# Editing a minibinder against a secreted protein

Target, a secreted protein: MKRVVFLLGIFISTASNAQSITTHRYNCGEFRLEMIENSMSKINGEFVTSQKIAALGSGGMKMDMTLMPASNGKMYGFEYIHPDGSKKRWLNVELIRRDMDAPRLIGSFDCKKISD

Starting minibinder: EKYITKEIKEKSLKKLDELLKKHKIESKEFKEKLKELLDMAEKVPDEEAKQFIEPFQKFIKAGFKAGDEYFTEETLNDFFDSPKEILEIILSQ

A model of the two together, with the target as the first chain:
């Protein structure tokens, strides 16, 4: 009985460690991307409006995201690309223009992983 | 006590209805999607619920300024489907 009570205390300690949420952070030019486990991603600290993840082969991925709007009042589309078997990853960024025919391409930015 | 209240749900549905009317989009289906999303978000911790409500409020405000070519049924489906998928994962834990 005493060993069971002590083990219950140990379980409480290990439960506090299980509350960690995995986040993968990247600098992609002026954009900081955070991919958060079981969450919407963030761009420059703001939750994205939408996201859609697709596999690229067995080890790569594509993530399409929107900020409609960002805090600056503009609307953005983001396409994160990590090809299968590649160390390269990049973020394509476009400005979604109000009352215009097509979005304006802002640029394509290499992403560098930020240490945790 | 909870971040998602009856008042927040009612206000959110009203604002969505107004936005859909502005863009001439049939409102019944999307109001049902928002109600489902809000009911699911009510069941998660407040910090996690904010990741859906704060972007919703911004999205609605921007939608009143957006042209019909950018605020569409496809945009609305994308907006609701992403949070729903994540909430389903959270609630299954």
């Amino acid at each position: 009985m005493k060993r069971v009570v002590f083990l219950l205390g140990i379980f409480i300690s290990t439960a506090s460690n299980a509350q960690s949420i995995t986040t993968h952070r990247y600098n992609c030019g002026e954009f900081r991307l955070e991919m958060i486990e079981n969450s919407m991603s963030k761009i420059n600290g703001e939750f994205v409006t939408s996201q859609k993840i697709a596999a690229l082969g067995s080890g790569g991925m594509k993530m399409d995201m929107t900020l409609m709007p960002a805090s600056n009042g503009k609307m953005y589309g983001f396409e994160y690309i990590h090809p299968d078997g590649s160390k390269k990853r990049w973020l394509n960024v476009e400005l979604i223009r109000r009352d215009m025919d097509a979005p304006r391409l802002i640029g394509s930015f290499d992403c560098k992983k930020i240490s945790d | 006590e909870k971040y998602i209240t009856k008042e927040i749900k009612e206000k959110s549905l009203k604002k969505l209805d107004e936005l859909l009317k502005k863009h001439k989009i049939e409102s019944k289906e999307f109001k049902e999607k928002l109600k489902e999303l809000l009911d699911m978000a009510e069941k998660v911790p407040d910090e996690e619920a904010k990741q859906f409500i704060e972007p919703f409020q911004k999205f609605i405000k921007a939608g009143f300024k957006a042209g019909d070519e950018y605020f569409t049924e496809e945009t609305l489906n994308d907006f609701f489907d992403s949070p729903k998928e994540i909430l389903e994962i959270i609630l299954s834990q």

All structures here were modeled, so read every effect on binding as a prediction rather than a measurement.

1. Y70Q gave a poorer predicted binder than the starting design, which remained the parent. The binder's Tyr70, in a loop, had rested against the target's Ile96. With glutamine there, the binder could not be placed reliably. A flexible polar amide was probably a weak substitute for an aromatic ring against that hydrophobic side chain.

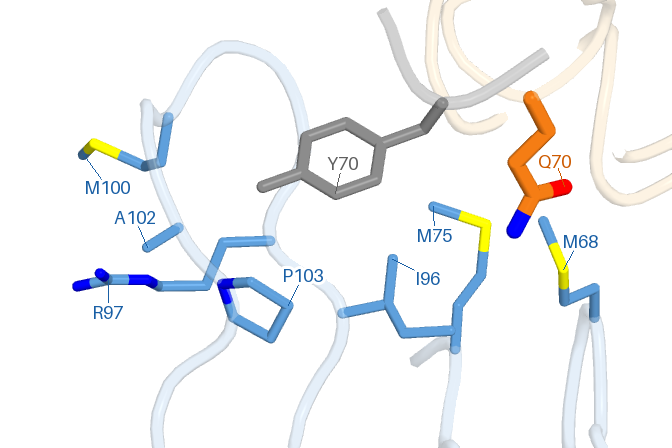
Y70Q on the parent's pose near the target's Met75 and Ile96, with the old side chain gray, the new one orange and target residues blue. Each close-up shows one of several predicted models, with close polar atoms joined by dashes; the text follows the consensus of the predictions, so the two can differ.

2. K58F and K65W together were predicted to destabilize the complex severely. In the binder's helix 3, Lys58 had formed a salt bridge with the target's Glu46 and leaned on its Pro69, while Lys65 only grazed its Arg98. No dependable pose emerged. The large rings may have been hard to accommodate, but neither edit could be blamed individually.

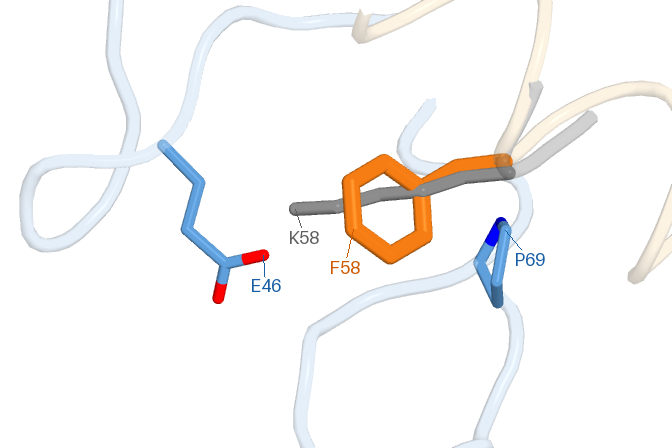
K58F on the parent's pose, beside the target's Glu46 and Pro69.

3. The pair Q51W and F79T was expected to hurt badly. The binder's Gln51, in helix 3, had hydrogen-bonded to the target's Ser39 and Met40 backbone and touched its Phe47. Phe79, in binder helix 4, had lain against the target's Thr49. The variant's placement was uncertain, and either added bulk at 51 or the lost ring at 79 could have been responsible.

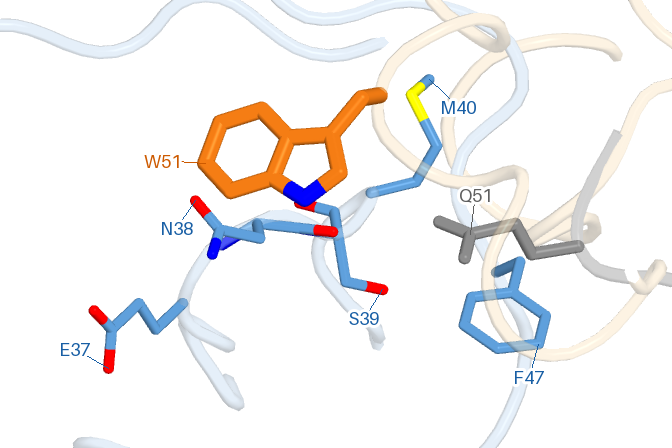
Q51W on the parent's pose, near the target's Ser39, Met40 and Phe47.

4. E69T made a far poorer predicted binder. The binder's loop residue Glu69 had only brushed the target's Met100, yet the threonine variant found no convincing pose. So faint a contact does not explain the loss.

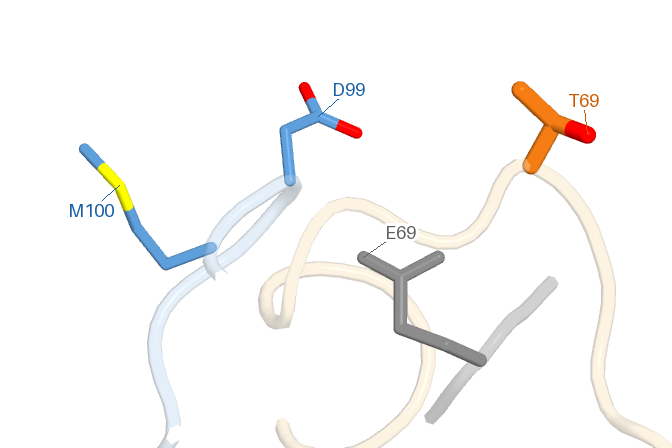
E69T on the parent's pose, next to the target's Asp99 and Met100.

5. Q51L was predicted to stabilize the complex greatly and became the new parent. Leucine gave up glutamine's side-chain hydrogen bonds but nestled against the target's Ile21 and Ser39, bonding to the latter through its backbone. The pose shifted: the binder's Glu54 and Lys58 gained contacts with the target's Phe47, while helix 4 lost some packing against the target's Met40 and Ser50. Hydrophobic contact with Ile21 seemed worth more than the polar interactions it replaced.

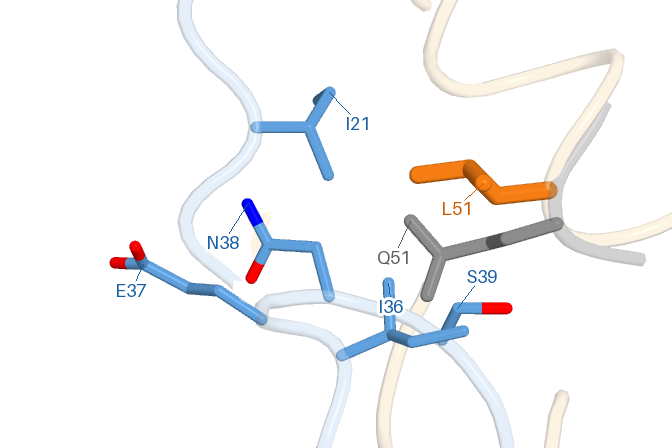
Q51L with the old binder laid onto the new pose, near the target's Ile21, Ile36 and Ser39.

6. K24G was expected to hurt considerably, and Q51L stayed the parent. Neither lysine nor glycine at this binder loop position held a steady contact with the target. The pose nevertheless moved, costing the binder's Lys58 some contacts and parting its Tyr70 from the target's Gly73. Glycine's flexibility may have loosened the binder's fold.

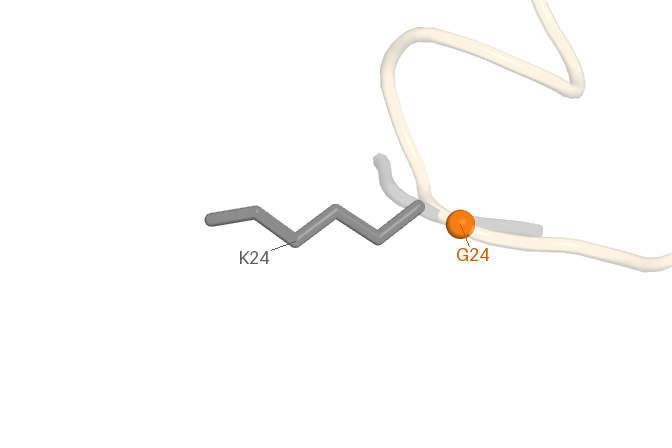
K24G, with no target residue close enough to draw.

7. With L51K, the candidate was a much poorer predicted binder. Leucine had fitted against the target's Ile21 and Ser39, whereas lysine left the pose unresolved. Burying a charge beside isoleucine is costly, which could account for the difference.

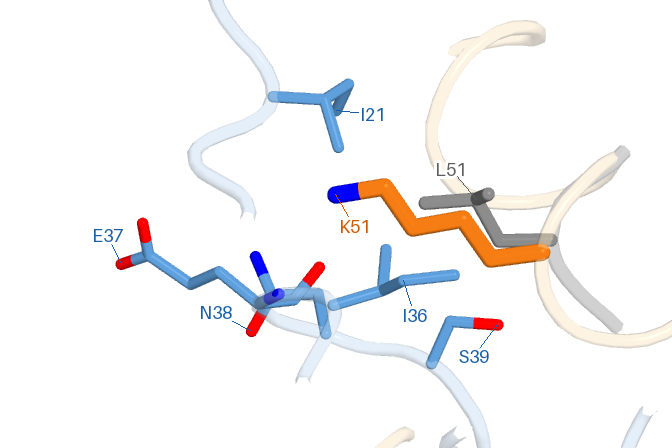
L51K on the parent's pose, facing the target's Ile21 and Ser39.

8. A large destabilization of the complex was predicted for P45Y. The binder's Pro45 made no lasting target contact, yet tyrosine yielded no trustworthy pose. Proline may have mattered for shaping the loop that leads into helix 3.

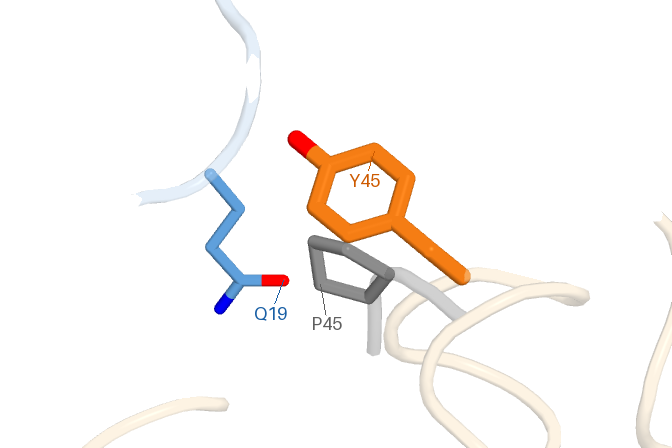
P45Y on the parent's pose, near the target's Gln19.

9. E47D combined with F79W was expected to do substantial harm. The binder's Glu47, in helix 3, had no steady partner, and its Phe79 now only skimmed the target's Thr49 and Ser50. The modeled placement became unreliable. Aspartate favors helices less than glutamate does, and tryptophan needs more room than phenylalanine, so either could have contributed.

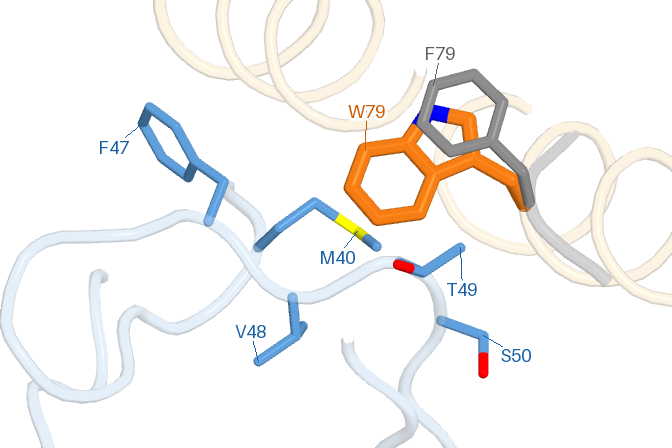
F79W on the parent's pose, near the target's Met40, Thr49 and Ser50.

10. E48R was predicted to destabilize the complex sharply. Glu48, early in binder helix 3, had made only glancing contact with the target's Asn38, and arginine left no clear pose. Losing a negative charge, often favorable near the start of a helix, may have mattered more than that contact.

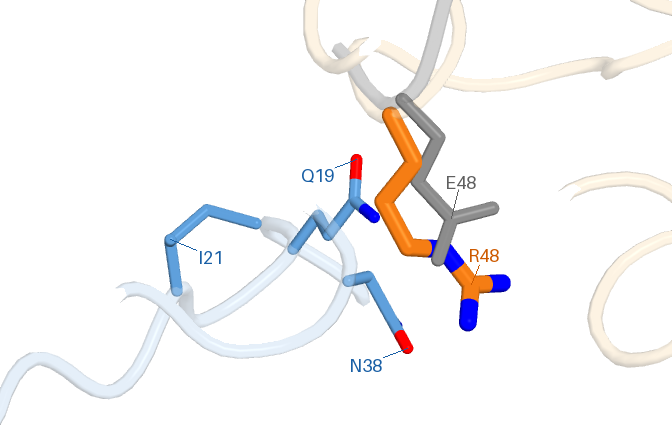
E48R on the parent's pose, near the target's Gln19, Ile21 and Asn38.

11. Pairing E69D with F79S produced a far poorer predicted binder, with no settled pose. The binder's Glu69 had lightly touched the target's Arg98, and its Phe79 the target's Thr49 and Ser50. Aspartate kept the charge while serine removed a whole ring, making F79S the likelier cause, though this candidate could not separate them.

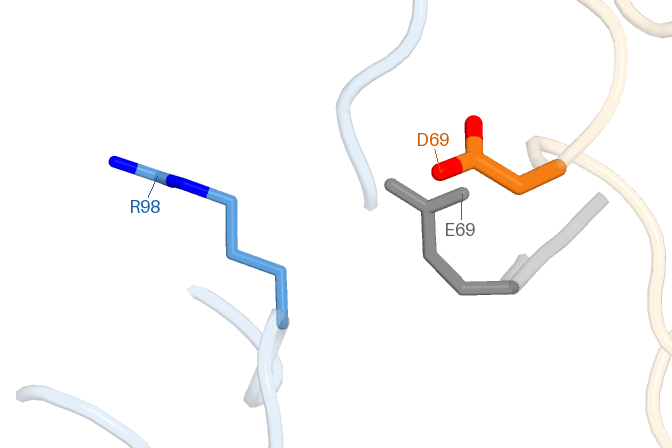
E69D on the parent's pose, beside the target's Arg98.

12. E48H and F79H were expected to hurt heavily. The parent's residues had made light contacts, Glu48 with the target's Asn38 and Phe79 with its Thr49 and Ser50. The double histidine variant could not be positioned with confidence. It lost both an acid and a nonpolar ring, and their effects could not be told apart.

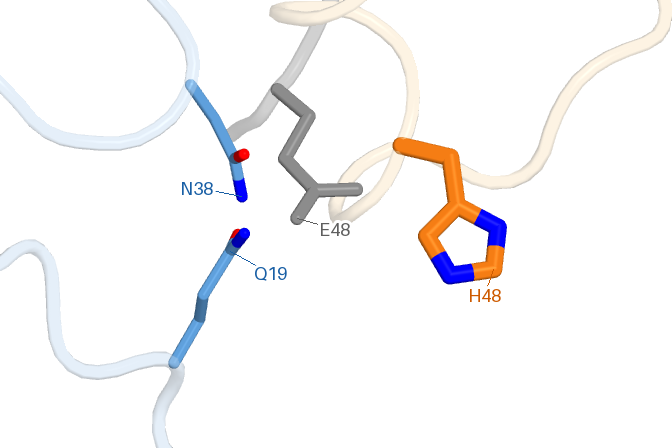
E48H on the parent's pose, near the target's Gln19 and Asn38.

13. For K58P, the prediction was a strongly destabilized complex. The binder's Lys58 had paired with the target's Glu46, lain against its Phe47 and hydrogen-bonded to the backbone at Phe47 and Met68. No credible pose remained. Proline lacks a backbone hydrogen-bond donor and probably distorted helix 3.

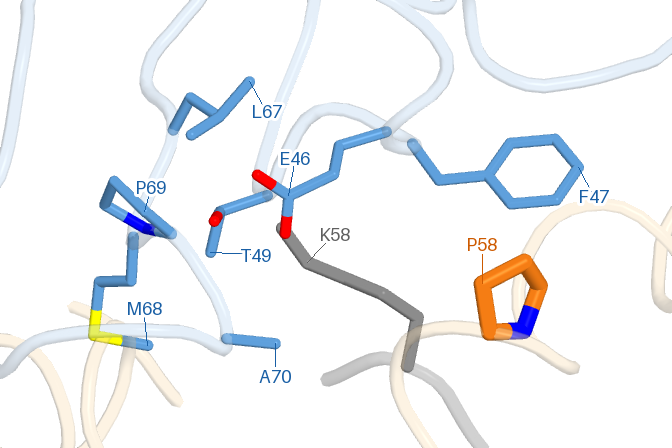
K58P on the parent's pose, among the target's Glu46, Phe47 and Met68.

14. P55A with K58S gave a better predicted binder, and both edits were carried forward. In binder helix 3, Ala55 kept proline's packing against the target's Met40 and Phe47. Ser58 still touched Phe47 but surrendered lysine's salt bridge and hydrogen bonds, so those were dispensable here. The binder's Pro83 and Ile86 gained contact with Met40, although its Leu51 lost the bond to the target's Ser39 and its Tyr70 left the target's Gly73. Removing a proline may have relaxed the helix, but neither edit was tested alone.

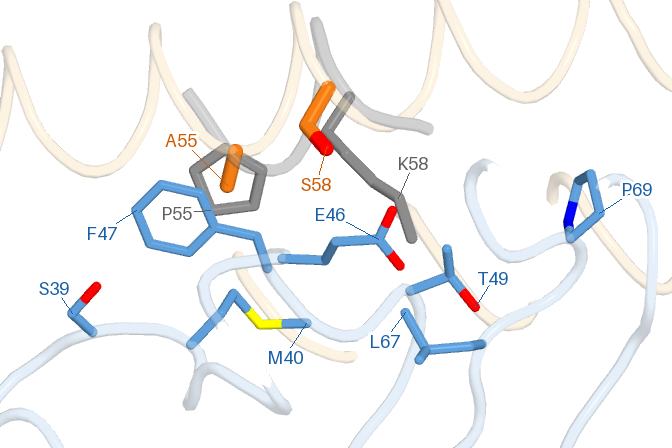
P55A and K58S, near the target's Met40, Glu46 and Phe47.

15. E69D, this time alone, was expected neither to help nor to hurt, and was not kept. The binder's Glu69 had bonded through its backbone to the target's Arg98, which aspartate only grazed. The neighboring Tyr70 picked up a hydrogen bond to the Arg98 backbone, perhaps compensating, while the binder's Pro83 slipped off the target's Met40. This cast more suspicion on F79S in candidate 11, although the parent had since changed.

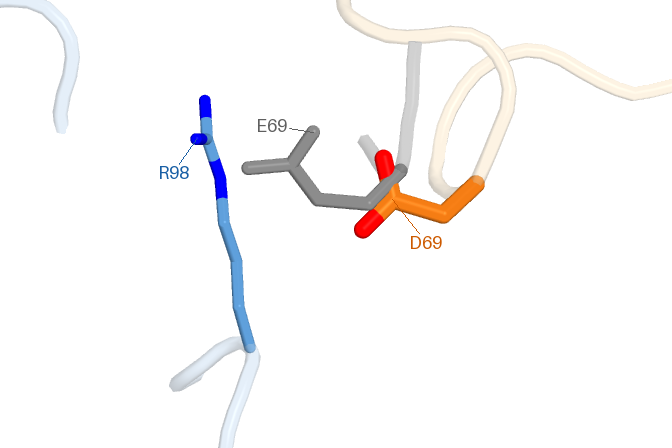
E69D beside the target's Arg98.

16. F79V was a far poorer predicted binder. The binder's Phe79 had packed against the target's Thr49, but valine scarcely reached it and the pose shifted. This isolated edit suggested that the ring's size and shape mattered, consistent with the losses in every pair that had replaced it.

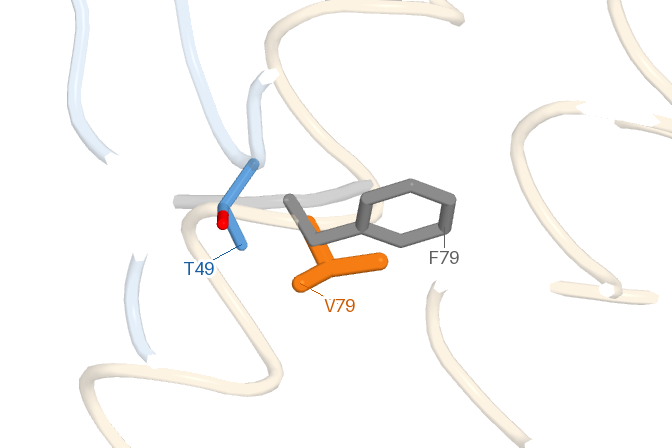
F79V next to the target's Thr49.

17. L51G was predicted to destabilize the complex. The binder's Leu51 had covered the target's Ile21, Ser39 and Phe47, while glycine kept only faint contact with the last two. Removing the side chain probably left that patch unfilled and weakened the helix.

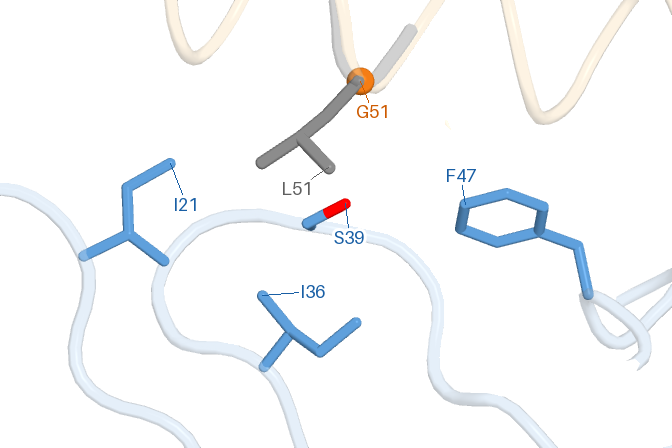
L51G near the target's Ile21, Ser39 and Phe47.

18. E54N left the candidate about as good a predicted binder as the parent, which was retained. Asparagine in binder helix 3 lay against the target's Phe47 just as glutamate had, suggesting that the contact needed no charge. Elsewhere, the binder's Tyr70 gained the target's Arg97 and its Pro83 lost the target's Met40.

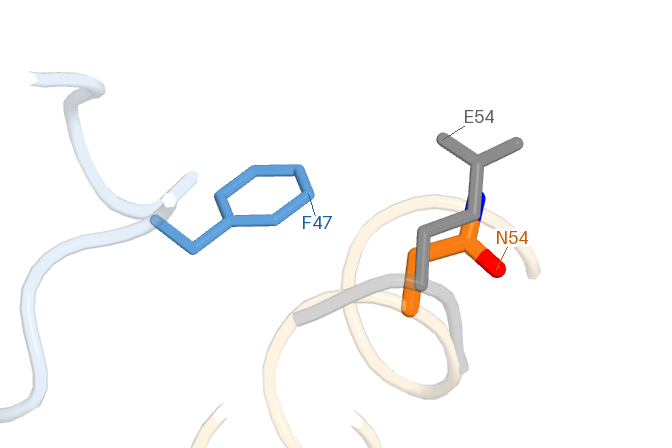
E54N beside the target's Phe47.

19. P83L was expected to help and was kept. Like proline, leucine in binder helix 4 packed against the target's Met40, and the binder's Phe79 now joined it there. Leucine suits both a helix and methionine's nonpolar side chain, so the gain may have come from backbone geometry, packing or both.

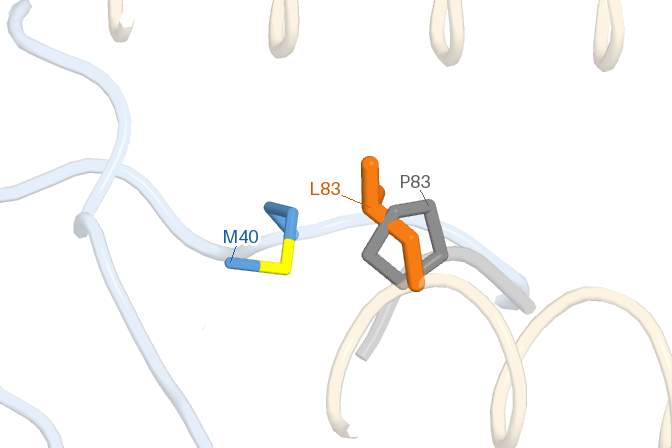
P83L beside the target's Met40.

The best design carried Q51L, P55A, K58S and P83L. It had a confidently modeled interface and was a far better predicted binder than the starting design.

Final minibinder: EKYITKEIKEKSLKKLDELLKKHKIESKEFKEKLKELLDMAEKVPDEEAKLFIEAFQSFIKAGFKAGDEYFTEETLNDFFDSLKEILEIILSQ

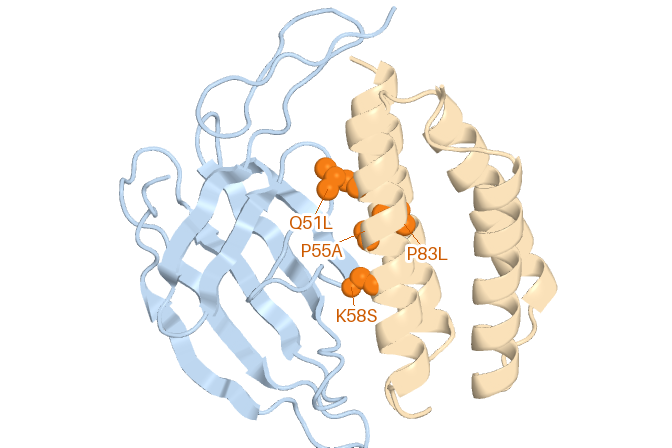
The final complex, with the target pale blue, the binder pale orange and side chains that differ from the start as orange spheres.

For this target, the predictions favor mostly nonpolar packing from binder helices 3 and 4. Position 51 did best with leucine against the target's Ile21 and Ser39, outperforming glutamine, lysine and glycine. The target's Met40 drew a cluster of binder residues: Ala55, Phe79, Leu83 and Ile86. Phenylalanine was preferred at 79, where it also met the target's Thr49, and tyrosine at 70, which ended up against the target's Gly73, Lys74, Met75 and Arg98.

Small residues at binder positions 55 and 58 worked as a pair beside the target's Phe47, and position 54 accepted an acid or an amide. The binder's Phe59, Ala62 and Thr75 covered the target's Met68, its Glu74 formed a salt bridge with the target's Arg98, and its Ser82 bonded to the target's Gln51 backbone, though none of these was varied.

The predictions argue against proline within the two contacting helices, a positive charge at binder positions 48 or 51, and a smaller side chain at 79. They also favor keeping an acid at binder position 69 and leaving the loop residues Lys24 and Pro45 in place, even though those two made no steady contact with the target.